Student: Which surface does this nanobody cover on its target, a RelE/StbE family toxin from Cyanophyceae?

The target is: MSYQIEFSRRAEKNLKRLSRQDQKRISDKIDTLAQEPRPSGVEKLQGRGEDAYRIRVGMYRVLYEIRDRELVILGVAEKVHWLVK

The starting binder is: QVQLVESGGGLVRTGGSLRLSCAASGSTSNLKAWKWYRQAPGLQREWIATITRFGGTDYASSVEGRFTGSRENEETVYLYLNNLEPEDTAVYYCEVTTFGGGVSYWGQGTQVTVSS

In silico complex, binder last:
Amino acid sequence: MSYQIEFSRRAEKNLKRLSRQDQKRISDKIDTLAQEPRPSGVEKLQGRGEDAYRIRVGMYRVLYEIRDRELVILGVAEKVHWLVK
Amino acid sequence: QVQLVESGGGLVRTGGSLRLSCAASGSTSNLKAWKWYRQAPGLQREWIATITRFGGTDYASSVEGRFTGSRENEETVYLYLNNLEPEDTAVYYCEVTTFGGGVSYWGQGTQVTVSS
């Protein structure tokens, strides 16, 4: 069973500024999330809305939420940007 | 749950130009890539261009330099056909694929006829 993938406006902007190679790597990972939304090694985030996650793709982190059968990509940022608590 | 409509085909002379469009409606939030194909009478359908959601484009060698794809918005892409030759005569089809890996949608095609 596959999840419906949605993108926030912020996530769209994040992805458009990346290289084509990085866009492809992240897009391919998102495809796998549609089939397995909570893969081994995923980080569940505390203090955000219910059922939010962060996953690593190379130097990037992909932030997303799961809502019923939807998976909403909330943002994409480099690892170093994520050092803020 | 996606409907596609190609348009913009017609009859043009050799050297002419056309703009094809592929307009999607319905549940369009998860569209990943738009692919253009063409099929001449008696031949197999041939891939000619891909436009990705985040701006990438790729072309078959037979059309590279003459055809240009662009994304207008979340729902519509264009294919600009320039320097058309009789060999470009075909029905042109748009396919859209979705994130999640399994589903694609097709339009009914638009006829392009290039006269000598």

Tutor: It covers a strand near the target's N-terminus, Q4 to F7, and neighbouring helical residues from E12 to Q35. Numbering is sequential along each chain, not by an antibody scheme. Structures and outcomes alike are computed, with nothing measured in a lab. Substitutions are always in the binder, and each round is compared with the template, the best design so far.

Student: The first round makes R53I and G56S in CDR2. R53 lies against target F7 and forms a salt bridge with E12, while G56 grazes target R20. Would dropping this pair mean missing a better binder?

Tutor: No, drop it; predicted binding falls sharply. No reliable pose emerges. Isoleucine cannot pair with E12's charge, a plausible cause, though G56S may contribute.

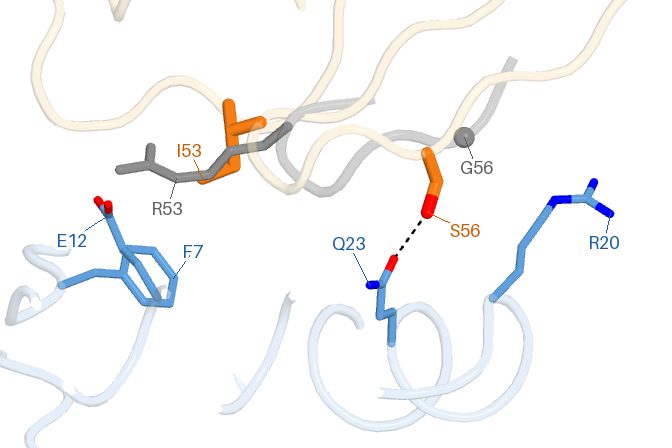
R53I and G56S near target F7, E12, R20 and Q23, with old side chains gray, new ones orange and target residues blue. Throughout, dashed lines are the polar contacts of just the one model drawn; the text counts only contacts that most of the models share.

Student: In CDR1, binder S27 has no steady contact, and K32 pairs with target D31. Is binding diminished with S27Y and K32R?

Tutor: No, it is predicted to be enhanced, and this becomes the template. Y27 rests on target Q4 and hydrogen-bonds to E6. R32 lies against target S27 and bridges D28 as well as D31. Tyrosine's reach and arginine's broad charged tip may both help.

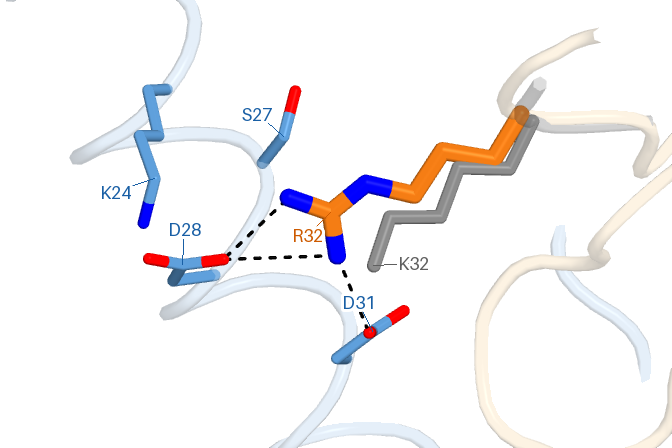
K32R beside target K24, S27, D28 and D31.

Student: N30 brushes target Q4 and I5, while F99 in CDR3 sits on target I5, F7 and S27. How do N30L and F99M alter the interaction?

Tutor: It is greatly diminished in the prediction, with no dependable pose. Flexible methionine may fit that largely hydrophobic patch less well than a ring, but N30L could also be responsible.

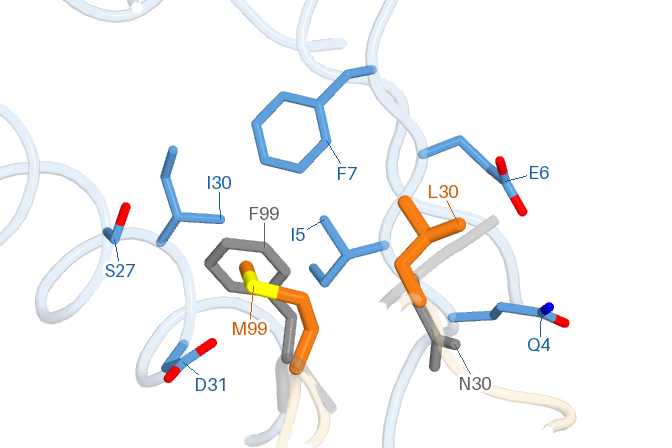
F99M and N30L with target Q4, I5, E6, F7, S27, I30 and D31.

Student: In CDR3, T98 skims target D31, and G100's backbone hydrogen-bonds to D31 and Q35. What are T98K and G100T likely to do?

Tutor: Likely diminish binding a lot. K98 gains no salt bridge, and T100 keeps the bond to D31 but not Q35. Despite new contacts elsewhere, Y27 loses target E6. Perhaps a branched residue at 100 shifts the loop.

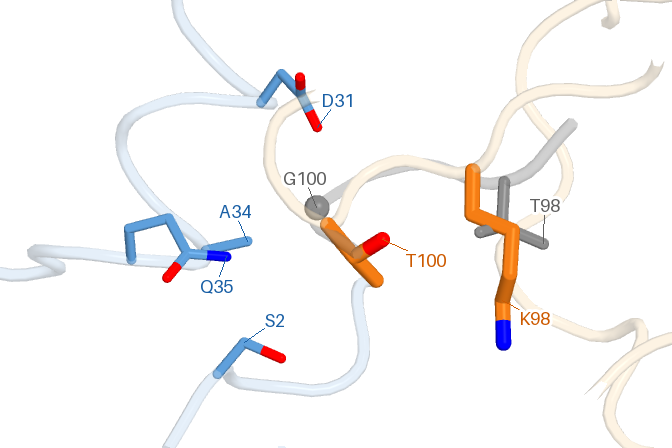
G100T and T98K near target S2, D31, A34 and Q35.

Student: Y27 holds target Q4 and E6, and R32 holds target S27, D28 and D31. If Y27S and R32Y were adopted, would they be worth keeping?

Tutor: No, predicted binding declines steeply, and no pose is convincing. The pair removes the ring over the strand and the positive charge facing the aspartates, and either loss could matter.

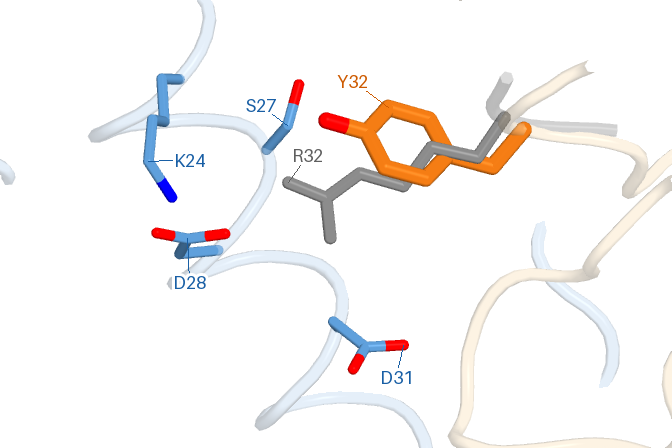
R32Y beside target K24, S27, D28 and D31.

Student: I'm tempted to skip R53Y with F99Y. R53 meets target F7 and E12, and F99 meets target I5, F7 and S27. Would I miss a better binder?

Tutor: No, expected binding is far weaker. Y53 still touches F7 and trades the salt bridge for a hydrogen bond to E12. Y99 keeps I5 and F7, adds I30 and D31, and hydrogen-bonds to target S27, while Y27 loses E6. The missing charge or a poorly accommodated hydroxyl may outweigh the added contacts.

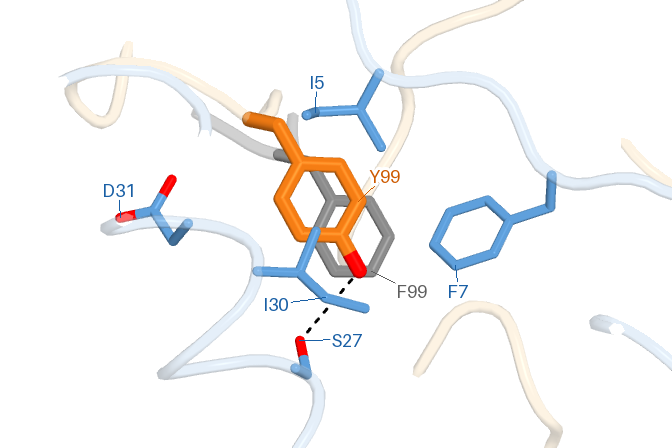
F99Y among target I5, F7, S27, I30 and D31.

Student: F54 in CDR2 nestles among target F7, E12, L15, K16 and Q23, its backbone bonding to Q23. Y27 covers target Q4 and E6. Do Y27L and F54L diminish binding?

Tutor: Yes, heavily, by prediction. L27 finds no steady partner, L54 retains only L15, and R53's salt bridge to target E12 disappears. Leucine is hydrophobic, but apparently lacks the breadth of these rings.

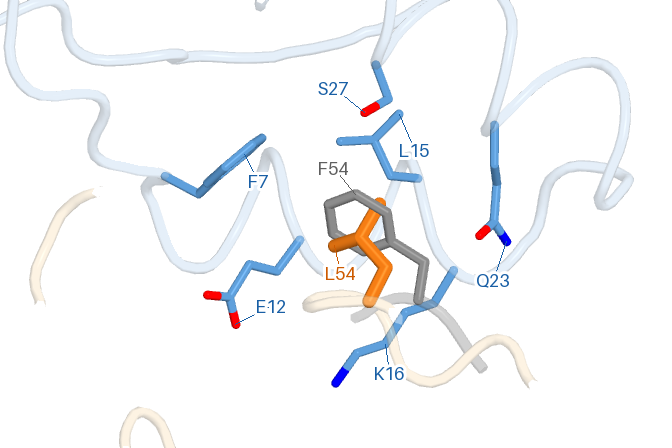
F54L with target F7, E12, L15, K16, Q23 and S27.

Student: State how Y27S and G100S alter the interaction, given Y27's hold on target Q4 and E6 and G100's bonds to D31 and Q35.

Tutor: The modelled interaction is diminished. Binder S27 makes no lasting contact. S100 bonds to target D31 and the backbone of Y3 but loses Q35, and R32's salt bridge to D31 goes. A side chain at 100 may disturb the arrangement around D31, compounding the loss of tyrosine.

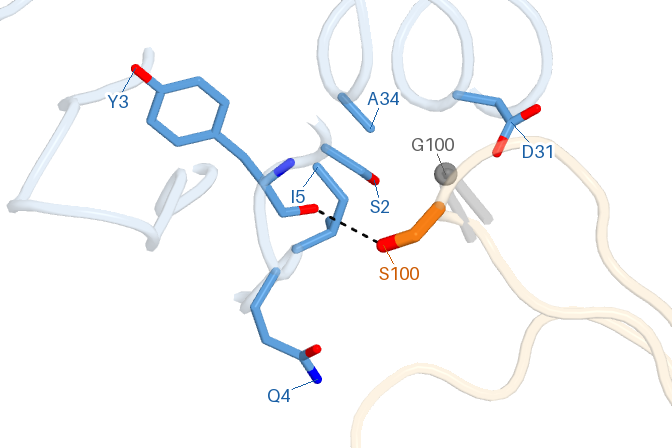
G100S near target S2, Y3, Q4, I5, D31 and A34.

Student: S29 in CDR1 hydrogen-bonds to target E6, and F54 fills the patch around target F7 and L15. What are S29N and F54Y likely to do?

Tutor: Likely weaken binding severely; the complex has no trustworthy pose. Tyrosine's hydroxyl may not fit where phenylalanine sits, though S29N's share is unknown.

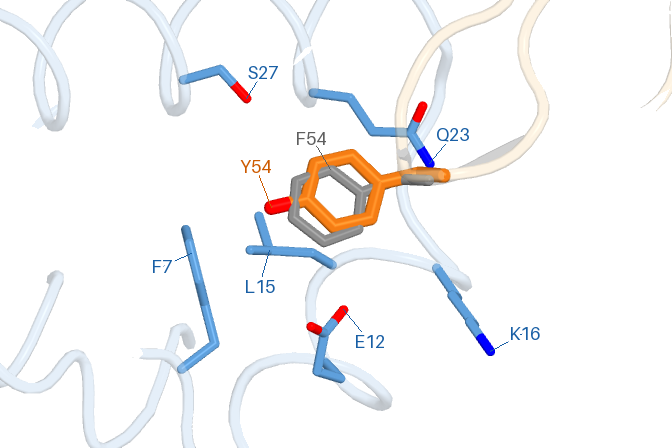
F54Y with target F7, E12, L15, K16, Q23 and S27.

Student: Would S29R and G56L be worth keeping? S29 bonds to target E6, while G56 hardly reaches target R20 and Q23.

Tutor: Yes, predicted binding improves, and they join Y27 and R32 in the template. R29 lies along E6 and forms a salt bridge with it. L56 settles against R20 and Q23, though F54 no longer rests on Q23. Charge pairing and extra buried surface could each contribute.

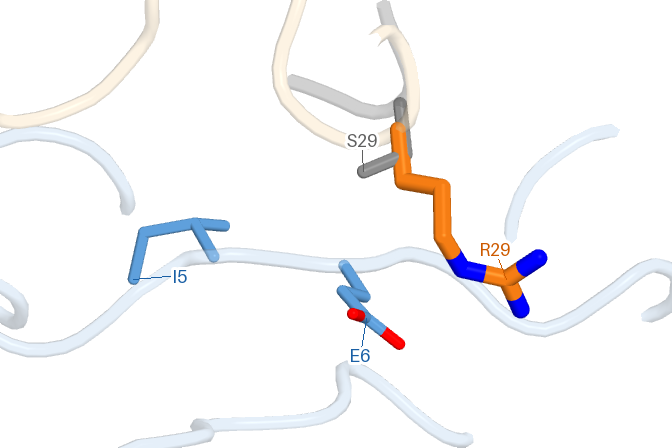
S29R beside target I5 and E6.

Student: Suppose I drop F54N with F99Y. F54 now contacts target F7, E12, L15 and K16, and F99 contacts target I5, F7, S27 and D31. Am I missing a better binder?

Tutor: No, computed binding drops a long way. N54 only brushes its surroundings, while Y99 exchanges target S27 for I30. Small, polar asparagine probably leaves the hydrophobic patch underfilled, although the tyrosine may cost something too.

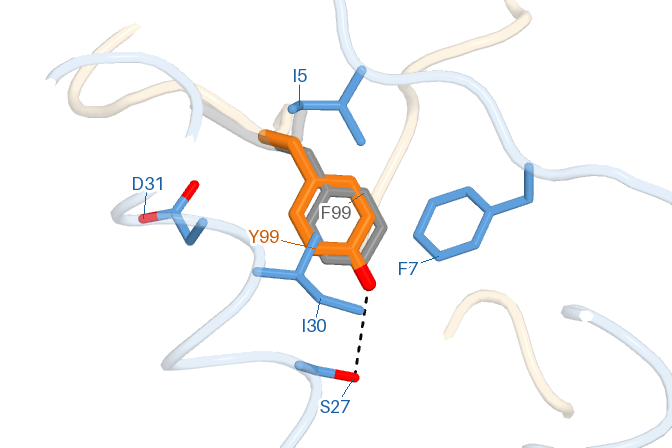
F99Y among target I5, F7, S27, I30 and D31.

Student: N30 now hydrogen-bonds to target Q4, and R53 still engages F7 and E12. Is binding diminished with N30L and R53K?

Tutor: Yes, greatly, according to the prediction. K53 preserves arginine's contacts, and L30 touches Q4 without a hydrogen bond. Elsewhere, Y27 loses its bond to target E6, and binder D58 its salt bridge to R20. The local changes don't readily explain so large a fall.

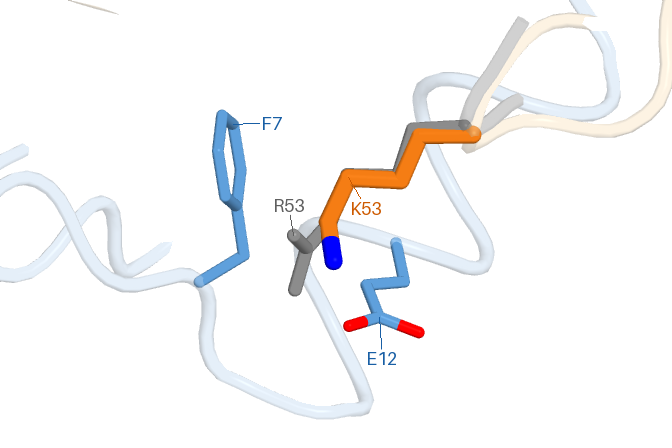
R53K beside target F7 and E12.

Student: How do Y27A and F54E alter the interaction? They replace the rings on target Q4 and E6 and on target F7, E12, L15 and K16.

Tutor: It is predicted to be much weaker, and the pose shifts. A27 has no steady contact, and E54 moves to target Q23, K24 and S27. R29 leaves E6 and nears the like-charged target R9. Glutamate probably suits neither the hydrophobic patch nor neighbouring E12.

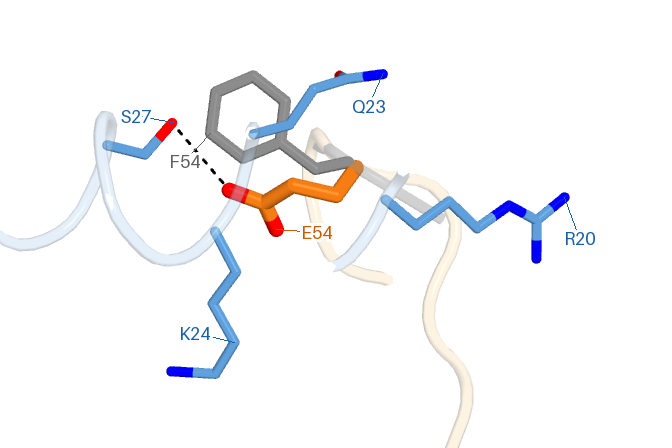
F54E with target R20, Q23, K24 and S27, the old binder laid onto the new pose.

Student: What are R53Y and F54V likely to do? Both old residues touch target F7 and E12, and F54 also reaches L15 and K16.

Tutor: Likely diminish binding drastically, with no credible pose. Losing a charge and a broad ring together may leave CDR2 without an anchor.

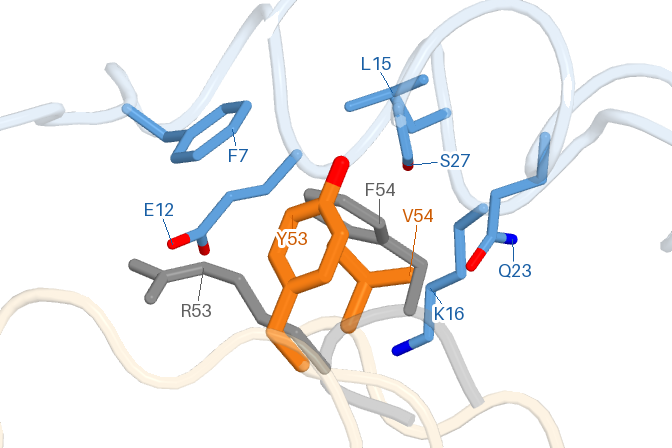
F54V and R53Y with target F7, E12, L15, K16, Q23 and S27.

Student: R29 pairs with target E6, and G100 bonds to target D31 and Q35. Would R29S and G100S be worth adopting?

Tutor: No, predicted binding declines. S29 offers E6 just a hydrogen bond, and S100 only skims the target. As with the earlier G100S, binder G101 bonds to D31 while R32 loses that salt bridge, suggesting that serine rearranges this corner.

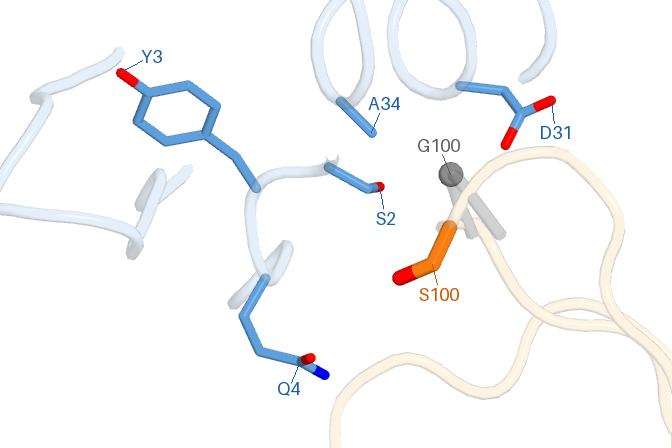
G100S near target S2, Y3, Q4, D31 and A34.

Student: Y27 spans target Q4 and E6, and T52 in CDR2 grazes target Q23. Would discarding Y27N with T52S mean missing a better binder?

Tutor: No, modelled binding weakens. N27 hydrogen-bonds to Q4 but misses E6, and N30 loses its own bond to Q4. S52 grazes Q23 as threonine does, so the lost ring seems the likelier cause.

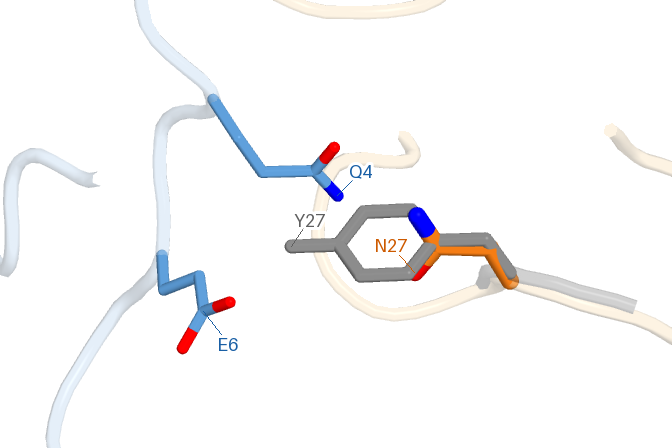
Y27N beside target Q4 and E6.

Student: Which design comes out best, and what does this target want?

Tutor: The template carrying S27Y, S29R, K32R and G56L. Its predicted binding is far better than the starting design's, though the interface is modelled with only moderate confidence.

Its sequence is: QVQLVESGGGLVRTGGSLRLSCAASGYTRNLRAWKWYRQAPGLQREWIATITRFGLTDYASSVEGRFTGSRENEETVYLYLNNLEPEDTAVYYCEVTTFGGGVSYWGQGTQVTVSS

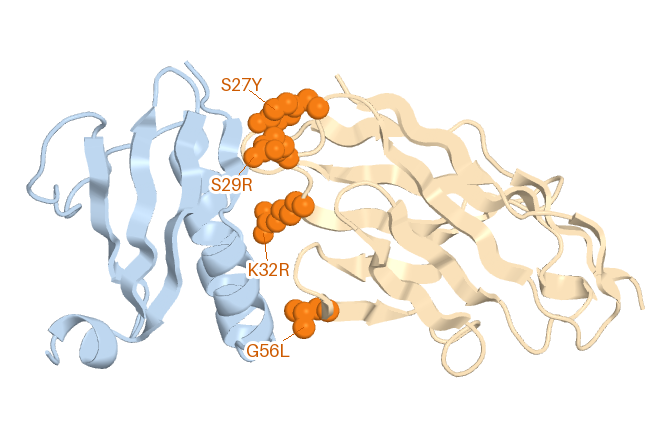
The whole final complex, with the target pale blue, the binder pale orange and side chains that differ from the start as orange spheres.

Tutor: The predictions favor phenylalanines at binder positions 54 and 99, flanking target F7 and covering L15 and I5, respectively. They favor arginines facing the target's acids: R29 at E6, R32 at D28 and D31, and R53 at E12, joined by framework R71. Along the target's strand they favor Y27's ring and hydroxyl and N30's hydrogen bond to Q4. Around target R20, L56 supplies packing and D58 a salt bridge, while G100 brings the binder's backbone to D31 and Q35.

They argue against smaller or more polar residues at 54 and 99, shrinking Y27, leucine at 30, a side chain at 100, and replacing the arginines at 29, 32 or 53. Since substitutions always come in pairs, each single-position preference remains an inference.